Target, a DUF4404 family protein from Xanthomonadaceae: MKTLSDIDAMLEGLRGRLEALLAERPRETVLDAFSEEAKPLIEQVPEEHDAYVQDRVHRLLVAAELIPDESPTG

Starting antibody Fv, numbered sequentially along its heavy (H:) and light (L:) chains: VH: QVQLVQSGAEVKKPGSSVKVSCKASGGTFSAYSYSWVRQAPGQGLEYLGYINVFFGKTRYNQKFKGRVTITADKSTSTAYMELSSLRSEDTAVYYCARNGYGIFNRPSLAYWGQGTMVTVSS VL: DVVMTQSPLSLPVTLGQPASISCRSSQSLLRSKGNTYLYWFQQRPGQSPRRLIYKVSNRASGVPDRFSGSGSGTDFTLKISRVEAEDVGVYYCMQSSEDPPTFGQGTKLEIK

Co-folded model of the target and the binder:
């Protein structure tokens, strides 16, 4: 079982991977590459934290300008 | 502005298949989930399934066990739904819908296509 | 499957008057962290559905503030404070707390 602390560490790791991917490859390839790396980690998240993790990953993608900053009407 | 534009109306015979397209614009296609919902004439709404394009993951309503296939083409920003072994009770308007926020698997159906009428008759 | 039951199924309303639509689920829709995945949709005559309310009480972008949602557990309500002519149509609740997502039967709102 992952604690919230474990999940926050995972999310910080994903942030670092996204930054590295943006630096190392063409921008148009980053989203697919990031999704392949993120998938196995996110699949380990307990259901009770699922919405939190999906929101935080969404915010990472917005901050990287890979998806538009949309209203949290979600 | 998010837009979902679906393929045109279809008339099919029982036992055949139909594949409906849903072209998305106004967002990053690969970041979202796309759901399919149908509405028989004069009836309510029925959920078929989704594809999460970010993870490449699909999930289907077990009611349609083995008859529905949902796919996506990232190069054309188009989601597809194929329904096989058609019956007269499959006559309906078929809608695609996109989640409104994030890479969520859980359907929220924020934006809808215009619908595609599929008529199954002998 | 979770059964969603709407009442009334037909709702004639005088222009400018309030309207209230009930939606009841066959089991609690409460999930972890207090999330409740209950949604309201409007389908005007001849049109696609349009999302009005997400997660019980949050208005979707572009939805007038005369629409509000409330409820918890198994009982949910959509309210329209002052019905306008463009509000004519069928209203559906939907849950996605449990798989598969399921819709209520619809409530047809008409101006009398």
């Amino acid at each position: 079982m992952k604690t919230l602390s474990d999940i926050d560490a995972m999310l910080e790791g994903l942030r670092g991977r996204l930054e590295a991917l943006l630096a190392e490859r063409p921008r148009e390839t980053v989203l697919d590459a990031f999704s392949e790396e993120a998938k196995p980690l996110i699949e380990q998240v307990p259901e009770e934290h699922d919405a939190y993790v999906q929101d935080r990953v969404h915010r990472l993608l917005v901050a990287a300008e890979l998806i538009p900053d949309e209203s949290p009407t979600g | 502005q998010v837009q979902l534009v679906q393929s045109g109306a279809e008339v099919k015979k029982p036992g055949s298949s139909v594949k409906v397209s849903c072209k998305a614009s106004g967002g990053t296609f690969s970041a979202y989930s796309y759901s399919w919902v149908r509405q028989a004439p004069g009836q309510g709404l029925e959920y078929l399934g989704y594809i999460n394009v970010f993870f490449g993951k699909t999930r289907y309503n077990q009611k349609f066990k083995g008859r529905v296939t949902i796919t996506a083409d990232k190069s054309t920003s188009t989601a597809y739904m194929e329904l096989s072994s058609l019956r007269s009770e499959d006559t309906a308007v078929y809608y695609c819908a996109r989640n409104g926020y994030g890479i969520f698997n859980r359907p929220s159906l924020a934006y809808w296509g215009q619908g595609t009428m599929v008529t199954v008759s002998s | 499957d979770v059964v969603m039951t709407q009442s009334p199924l037909s709702l004639p309303v005088t222009l400018g008057q309030p309207a209230s639509i009930s939606c009841r689920s066959s089991q609690s829709l409460l999930r972890s962290k207090g999330n409740t995945y209950l949604y309201w949709f409007q389908q005007r005559p001849g049109q696609s559905p349009r999302r009005l309310i997400y997660k019980v009480s949050n208005r979707a972008s572009g939805v007038p503030d005369r629409f509000s949602g409330s409820g918890s557990g198994t009982d949910f309500t959509l309210k329209i404070s002052r019905v306008e002519a463009e509000d004519v149509g069928v209203y559906y609740c939907m849950q996605s707390s449990e798989d598969p997502p399921t819709f209520g039967q619809g409530t047809k709102l008409e101006i009398k």

All structures and binding outcomes here were predicted by computation, and none was measured experimentally.

Round 1 tried H:F55Y in CDR-H2, and the predicted binding call was a loss. H:F55 had rested against target K39 and I42, with a backbone hydrogen bond to K39. The tyrosine variant could not be placed reliably, so no contacts were available to explain the cost of the hydroxyl. The starting design remained the baseline.

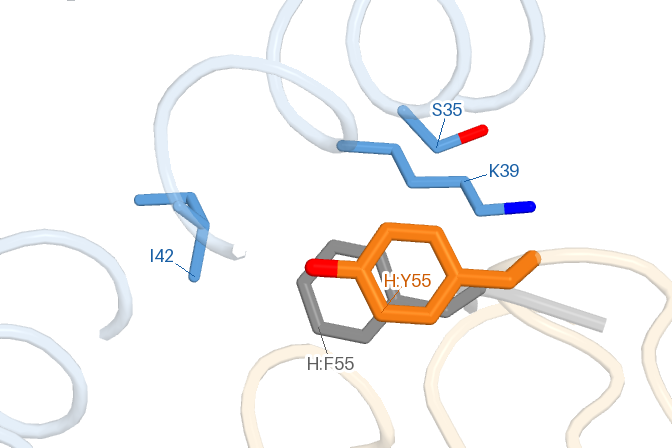
H:F55Y beside target S35, K39 and I42, with the old side chain in gray, the new one in orange and target residues in blue. The close-ups each come from a single predicted structure, whose polar contacts are dashed; some don't hold up in repeat predictions, and the text doesn't count them.

In round 2, given H:Y101F in CDR-H3, the variant was expected to surpass the baseline in binding. The tyrosine had lain against target H58, P72 and G74. The phenylalanine kept H58 but otherwise met V57, L61 and I67, while H:I103 gained target I42 and H:F104 gained V45 and D50. Removing the hydroxyl probably let the ring settle among hydrophobic side chains without burying a polar group. The mutation entered the baseline.

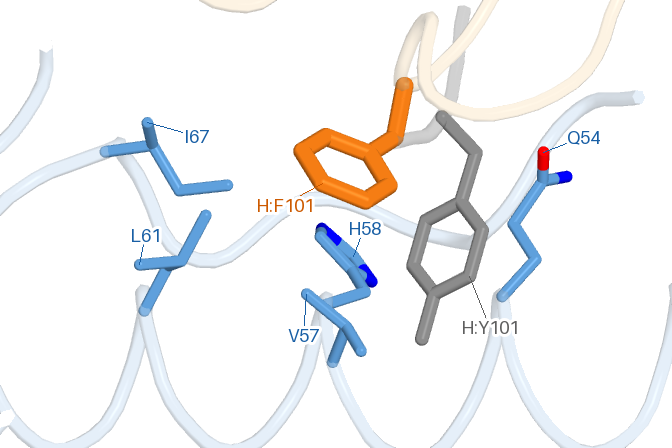
H:Y101F among target Q54, V57, H58, L61 and I67, with the old binder laid onto the new pose.

When H:Y32V in CDR-H1 was modeled in round 3, the complex was destabilized. The tyrosine had hydrogen-bonded to target E70, whereas the short, nonpolar valine found no lasting partner. The binder shifted, gaining contacts that included a salt bridge from H:K57 to target D50, but losing the hydrogen bonds from H:T28, H:F54 and H:F55 to target L66, S35 and K39. The tyrosine may have helped to set the pose, and it was retained.

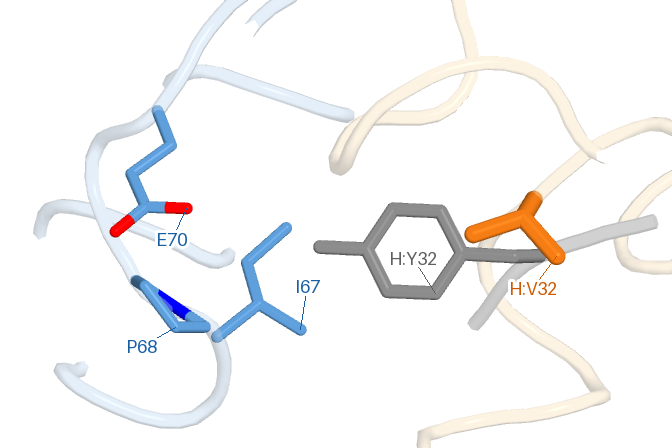
H:Y32V with target I67, P68 and E70.

Round 4 made H:F54T in CDR-H2, and predicted binding went down sharply. H:F54 had nestled against target L31, F34, S35 and L61, with a backbone hydrogen bond to S35. No dependable pose emerged for the variant, but a small polar side chain was presumably a poor cover for that largely hydrophobic patch. The baseline stood.

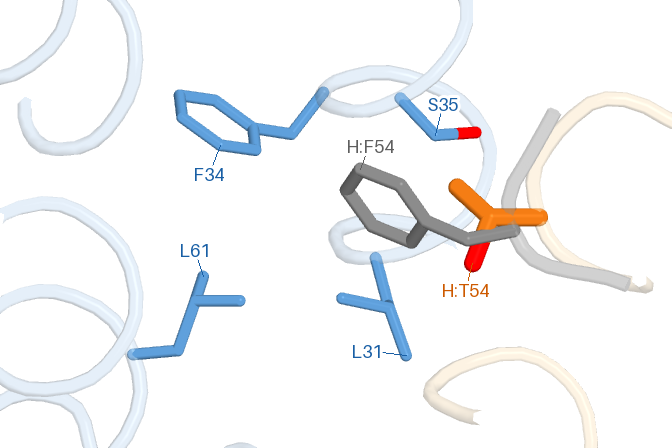
H:F54T near target L31, F34, S35 and L61, with the variant laid onto the earlier design's pose.

For H:N99E in CDR-H3, in round 5, the computed binding call was a gain. The asparagine had only grazed target T73, and the glutamate made no consistent contact with the target. The mutation added a negative charge, but the contacts did not explain the benefit. It was carried forward alongside H:Y101F.

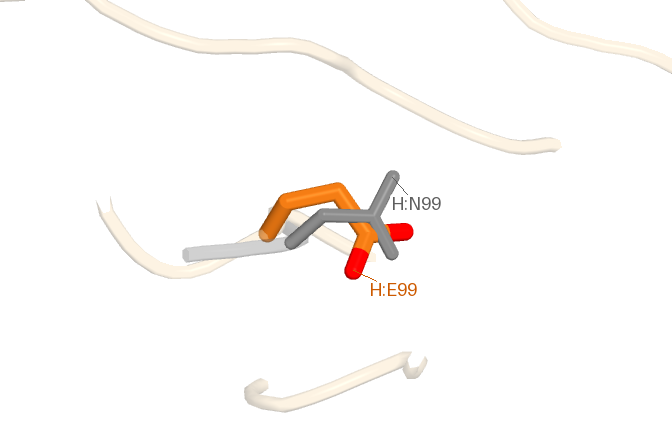
H:N99E, with no target residue close enough to be drawn.

Round 6 applied H:F55Y to the updated baseline, and the variant was expected to fall short of it in binding. Phenylalanine had touched target S35, K39 and I42. Tyrosine kept only K39, without the backbone hydrogen bond, and H:K57 also lost its contact with K39. The longer, more polar side chain seemed to sit less well on this helix, and the mutation was dropped.

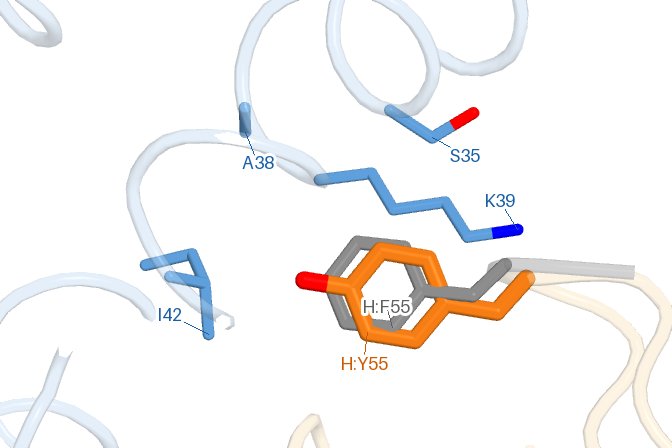
H:F55Y with target S35, A38, K39 and I42.

Modeling H:F54L in round 7 destabilized the complex. Leucine preserved the contacts with target L31 and S35, including the backbone hydrogen bond, but did not reach F34 or L61. Elsewhere, H:K57 came away from target K39, and L:R51 from T73. Hydrophobicity alone appeared insufficient without the reach of the aromatic ring, so H:F54 stayed.

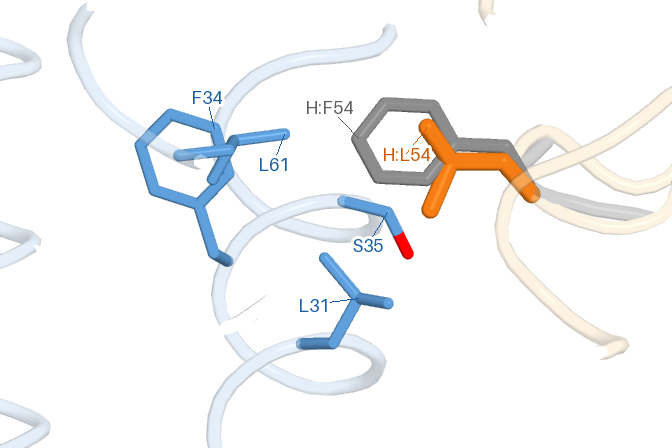
H:F54L beside target L31, F34, S35 and L61.

With H:R98K in CDR-H3, in round 8, predicted binding went down. Arginine had formed a salt bridge with target E70, which lysine scarcely reached, and the contact between H:K57 and target K39 disappeared. Since the charge was unchanged, the bridge probably depended on arginine's length and broad guanidinium group. The baseline kept its arginine.

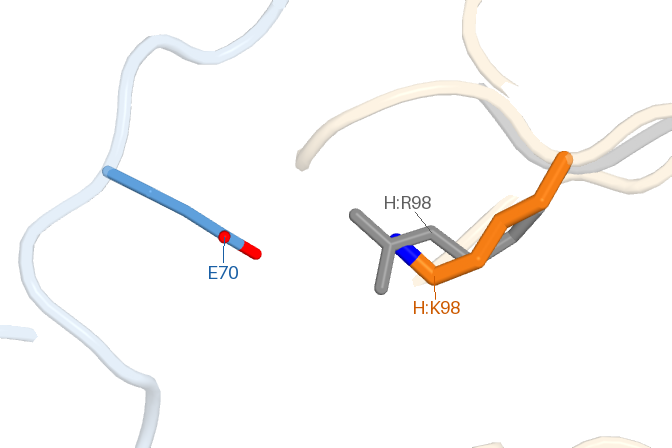
H:R98K and target E70.

Round 9 tested H:F55W, and the predicted call on binding was a loss. Tryptophan kept the phenylalanine's contacts with target S35, K39 and I42, held the backbone hydrogen bond and added A38. However, H:K57 lost target K39 and H:I103 lost Q54. The bulkier ring may have been accommodated at the expense of packing elsewhere. It was not kept.

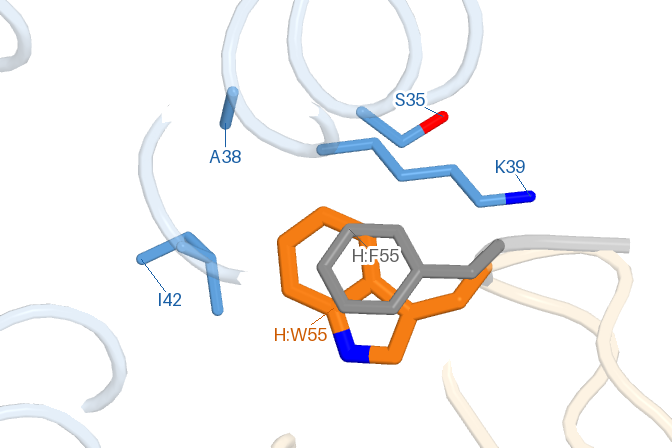
H:F55W alongside target S35, A38, K39 and I42.

Given H:R106H in CDR-H3, the round 10 variant was expected to bind less well than the baseline. Neither residue held a persistent target contact in this comparison. H:T28 gained target L31 and H:S30 gained a hydrogen bond to D32, while H:F55, H:K57 and H:I103 lost target S35, K39 and Q54, respectively. The effect seemed indirect, with no clear cause at the mutated site, and the mutation was set aside.

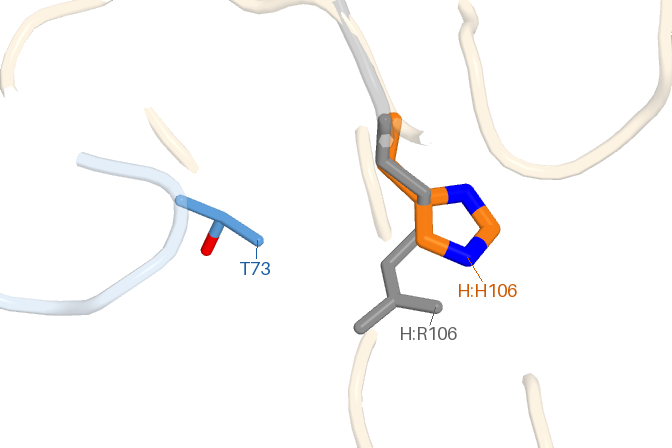
H:R106H and target T73, with the old binder laid onto the new pose.

When H:T28V in CDR-H1 was modeled in round 11, the complex was stabilized. Threonine had hydrogen-bonded to the backbone of target L66, whereas the similarly shaped valine leaned against I67. Packing between L:R51 and target T73 was lost. Nonpolar contact with this target loop may have been worth more than a hydrogen bond for which water could compete. H:T28V joined H:Y101F and H:N99E in the baseline.

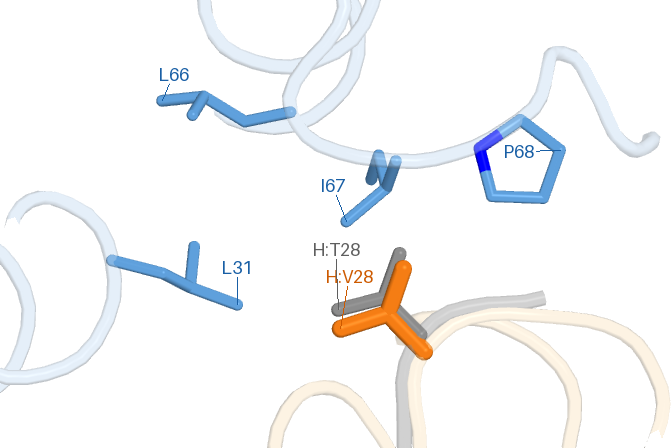
H:T28V near target L31, L66, I67 and P68.

Round 12 introduced H:F55Y into that baseline, and computed binding fell steeply. Phenylalanine had by then spanned target S35, A38, K39 and I42. Tyrosine held only K39 and I42 and gave up the backbone hydrogen bond. Together with the earlier tyrosine and tryptophan results, this suggested a site fitted to a plain phenyl ring. The baseline was unchanged.

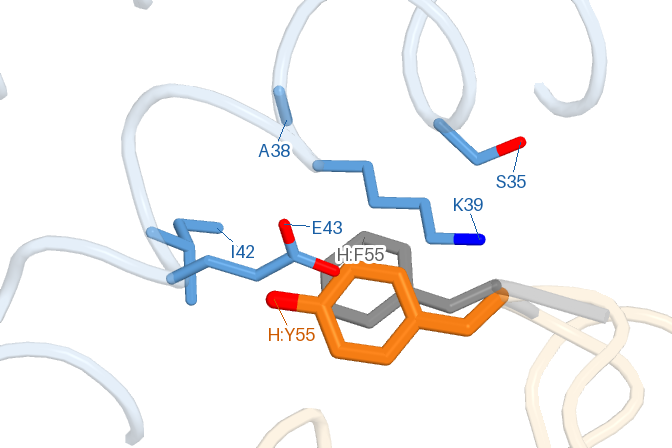
H:F55Y with target S35, A38, K39, I42 and E43.

For the reversion H:F101Y in round 13, the modeled binding call was a large loss. The ring left target V57, H58, L61 and I67 and merely brushed S71, P72 and T73. H:I103 also lost its contact with target V53 and its backbone hydrogen bond to Q54. This supported the inference from round 2 that the hydrophobic site disfavored a hydroxyl, and H:F101 remained.

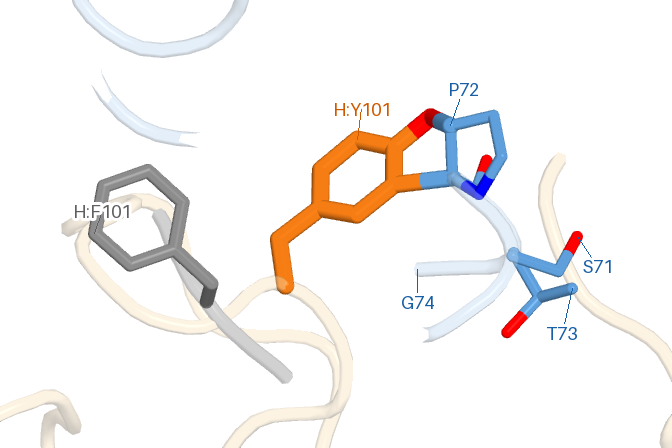
H:F101Y near target S71, P72, T73 and G74, with the old binder laid onto the new pose.

In round 14, given H:A31I in CDR-H1, the variant was expected to fall short of the baseline in binding. Alanine had only skimmed target L31 and I67, and isoleucine engaged both, while H:G100 and L:R51 gained contacts with target T73. Yet H:V28 lost I67, and H:F54 lost L31 and F34. The larger side chain apparently competed with its neighbors for surface they already covered, and it was discarded.

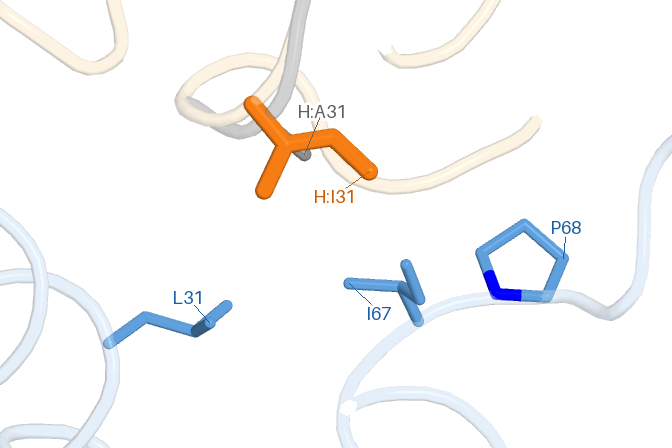
H:A31I beside target L31, I67 and P68.

When L:R31Y in CDR-L1 was modeled in round 15, the complex was strongly destabilized. Arginine had made a salt bridge with target E47. Tyrosine lay against the same glutamate and hydrogen-bonded to it, but a neutral partner probably could not replace the charge pairing. H:V28 also lost target I67, and L:Y54 lost T73. The mutation was rejected.

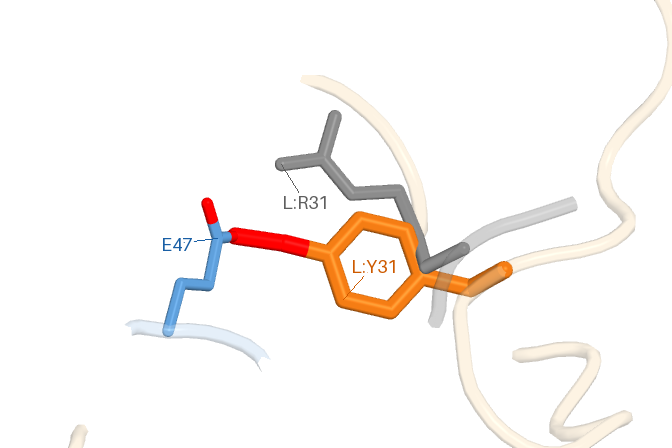
L:R31Y and target E47.

The best design was the baseline set in round 11, carrying H:T28V, H:N99E and H:Y101F. It was predicted to bind far better than the start, with moderate confidence in the modeled interface.

Final sequence: VH: QVQLVQSGAEVKKPGSSVKVSCKASGGVFSAYSYSWVRQAPGQGLEYLGYINVFFGKTRYNQKFKGRVTITADKSTSTAYMELSSLRSEDTAVYYCAREGFGIFNRPSLAYWGQGTMVTVSS VL: DVVMTQSPLSLPVTLGQPASISCRSSQSLLRSKGNTYLYWFQQRPGQSPRRLIYKVSNRASGVPDRFSGSGSGTDFTLKISRVEAEDVGVYYCMQSSEDPPTFGQGTKLEIK

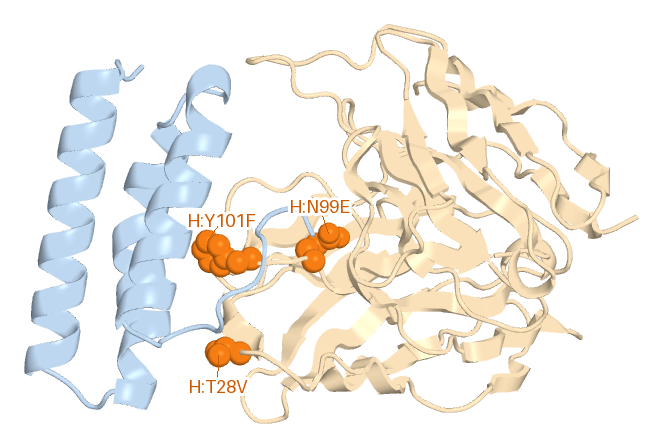
The whole final complex, with the target in pale blue, the binder in pale orange and the side chains from H:T28V, H:N99E and H:Y101F as orange spheres.

Overall, the predictions favored a hydrophobic center laid across the target's helices. They preferred phenylalanine at H:54 against target L31, F34 and L61, at H:55 along S35, A38, K39 and I42, and at H:101 against V57, H58, L61 and I67. H:I103 and H:F104 extended this surface over target I42, V53 and Q54, although neither was varied. Valine suited H:28 beside target I67, and glutamate was preferred at H:99 for no evident structural reason.

Around that center, the predictions favored arginine at H:98 and L:31, facing target E70 and E47. They also favored keeping H:Y32 and H:R106, the latter bridging to E47 in the final model. Framework H:K74 paired with target D32 but went untested. The changes to avoid were a ring hydroxyl at H:55 or H:101, a smaller side chain at H:54 or H:32, extra bulk at H:31 or H:55, and replacement of those arginines, even by lysine in the case of H:98.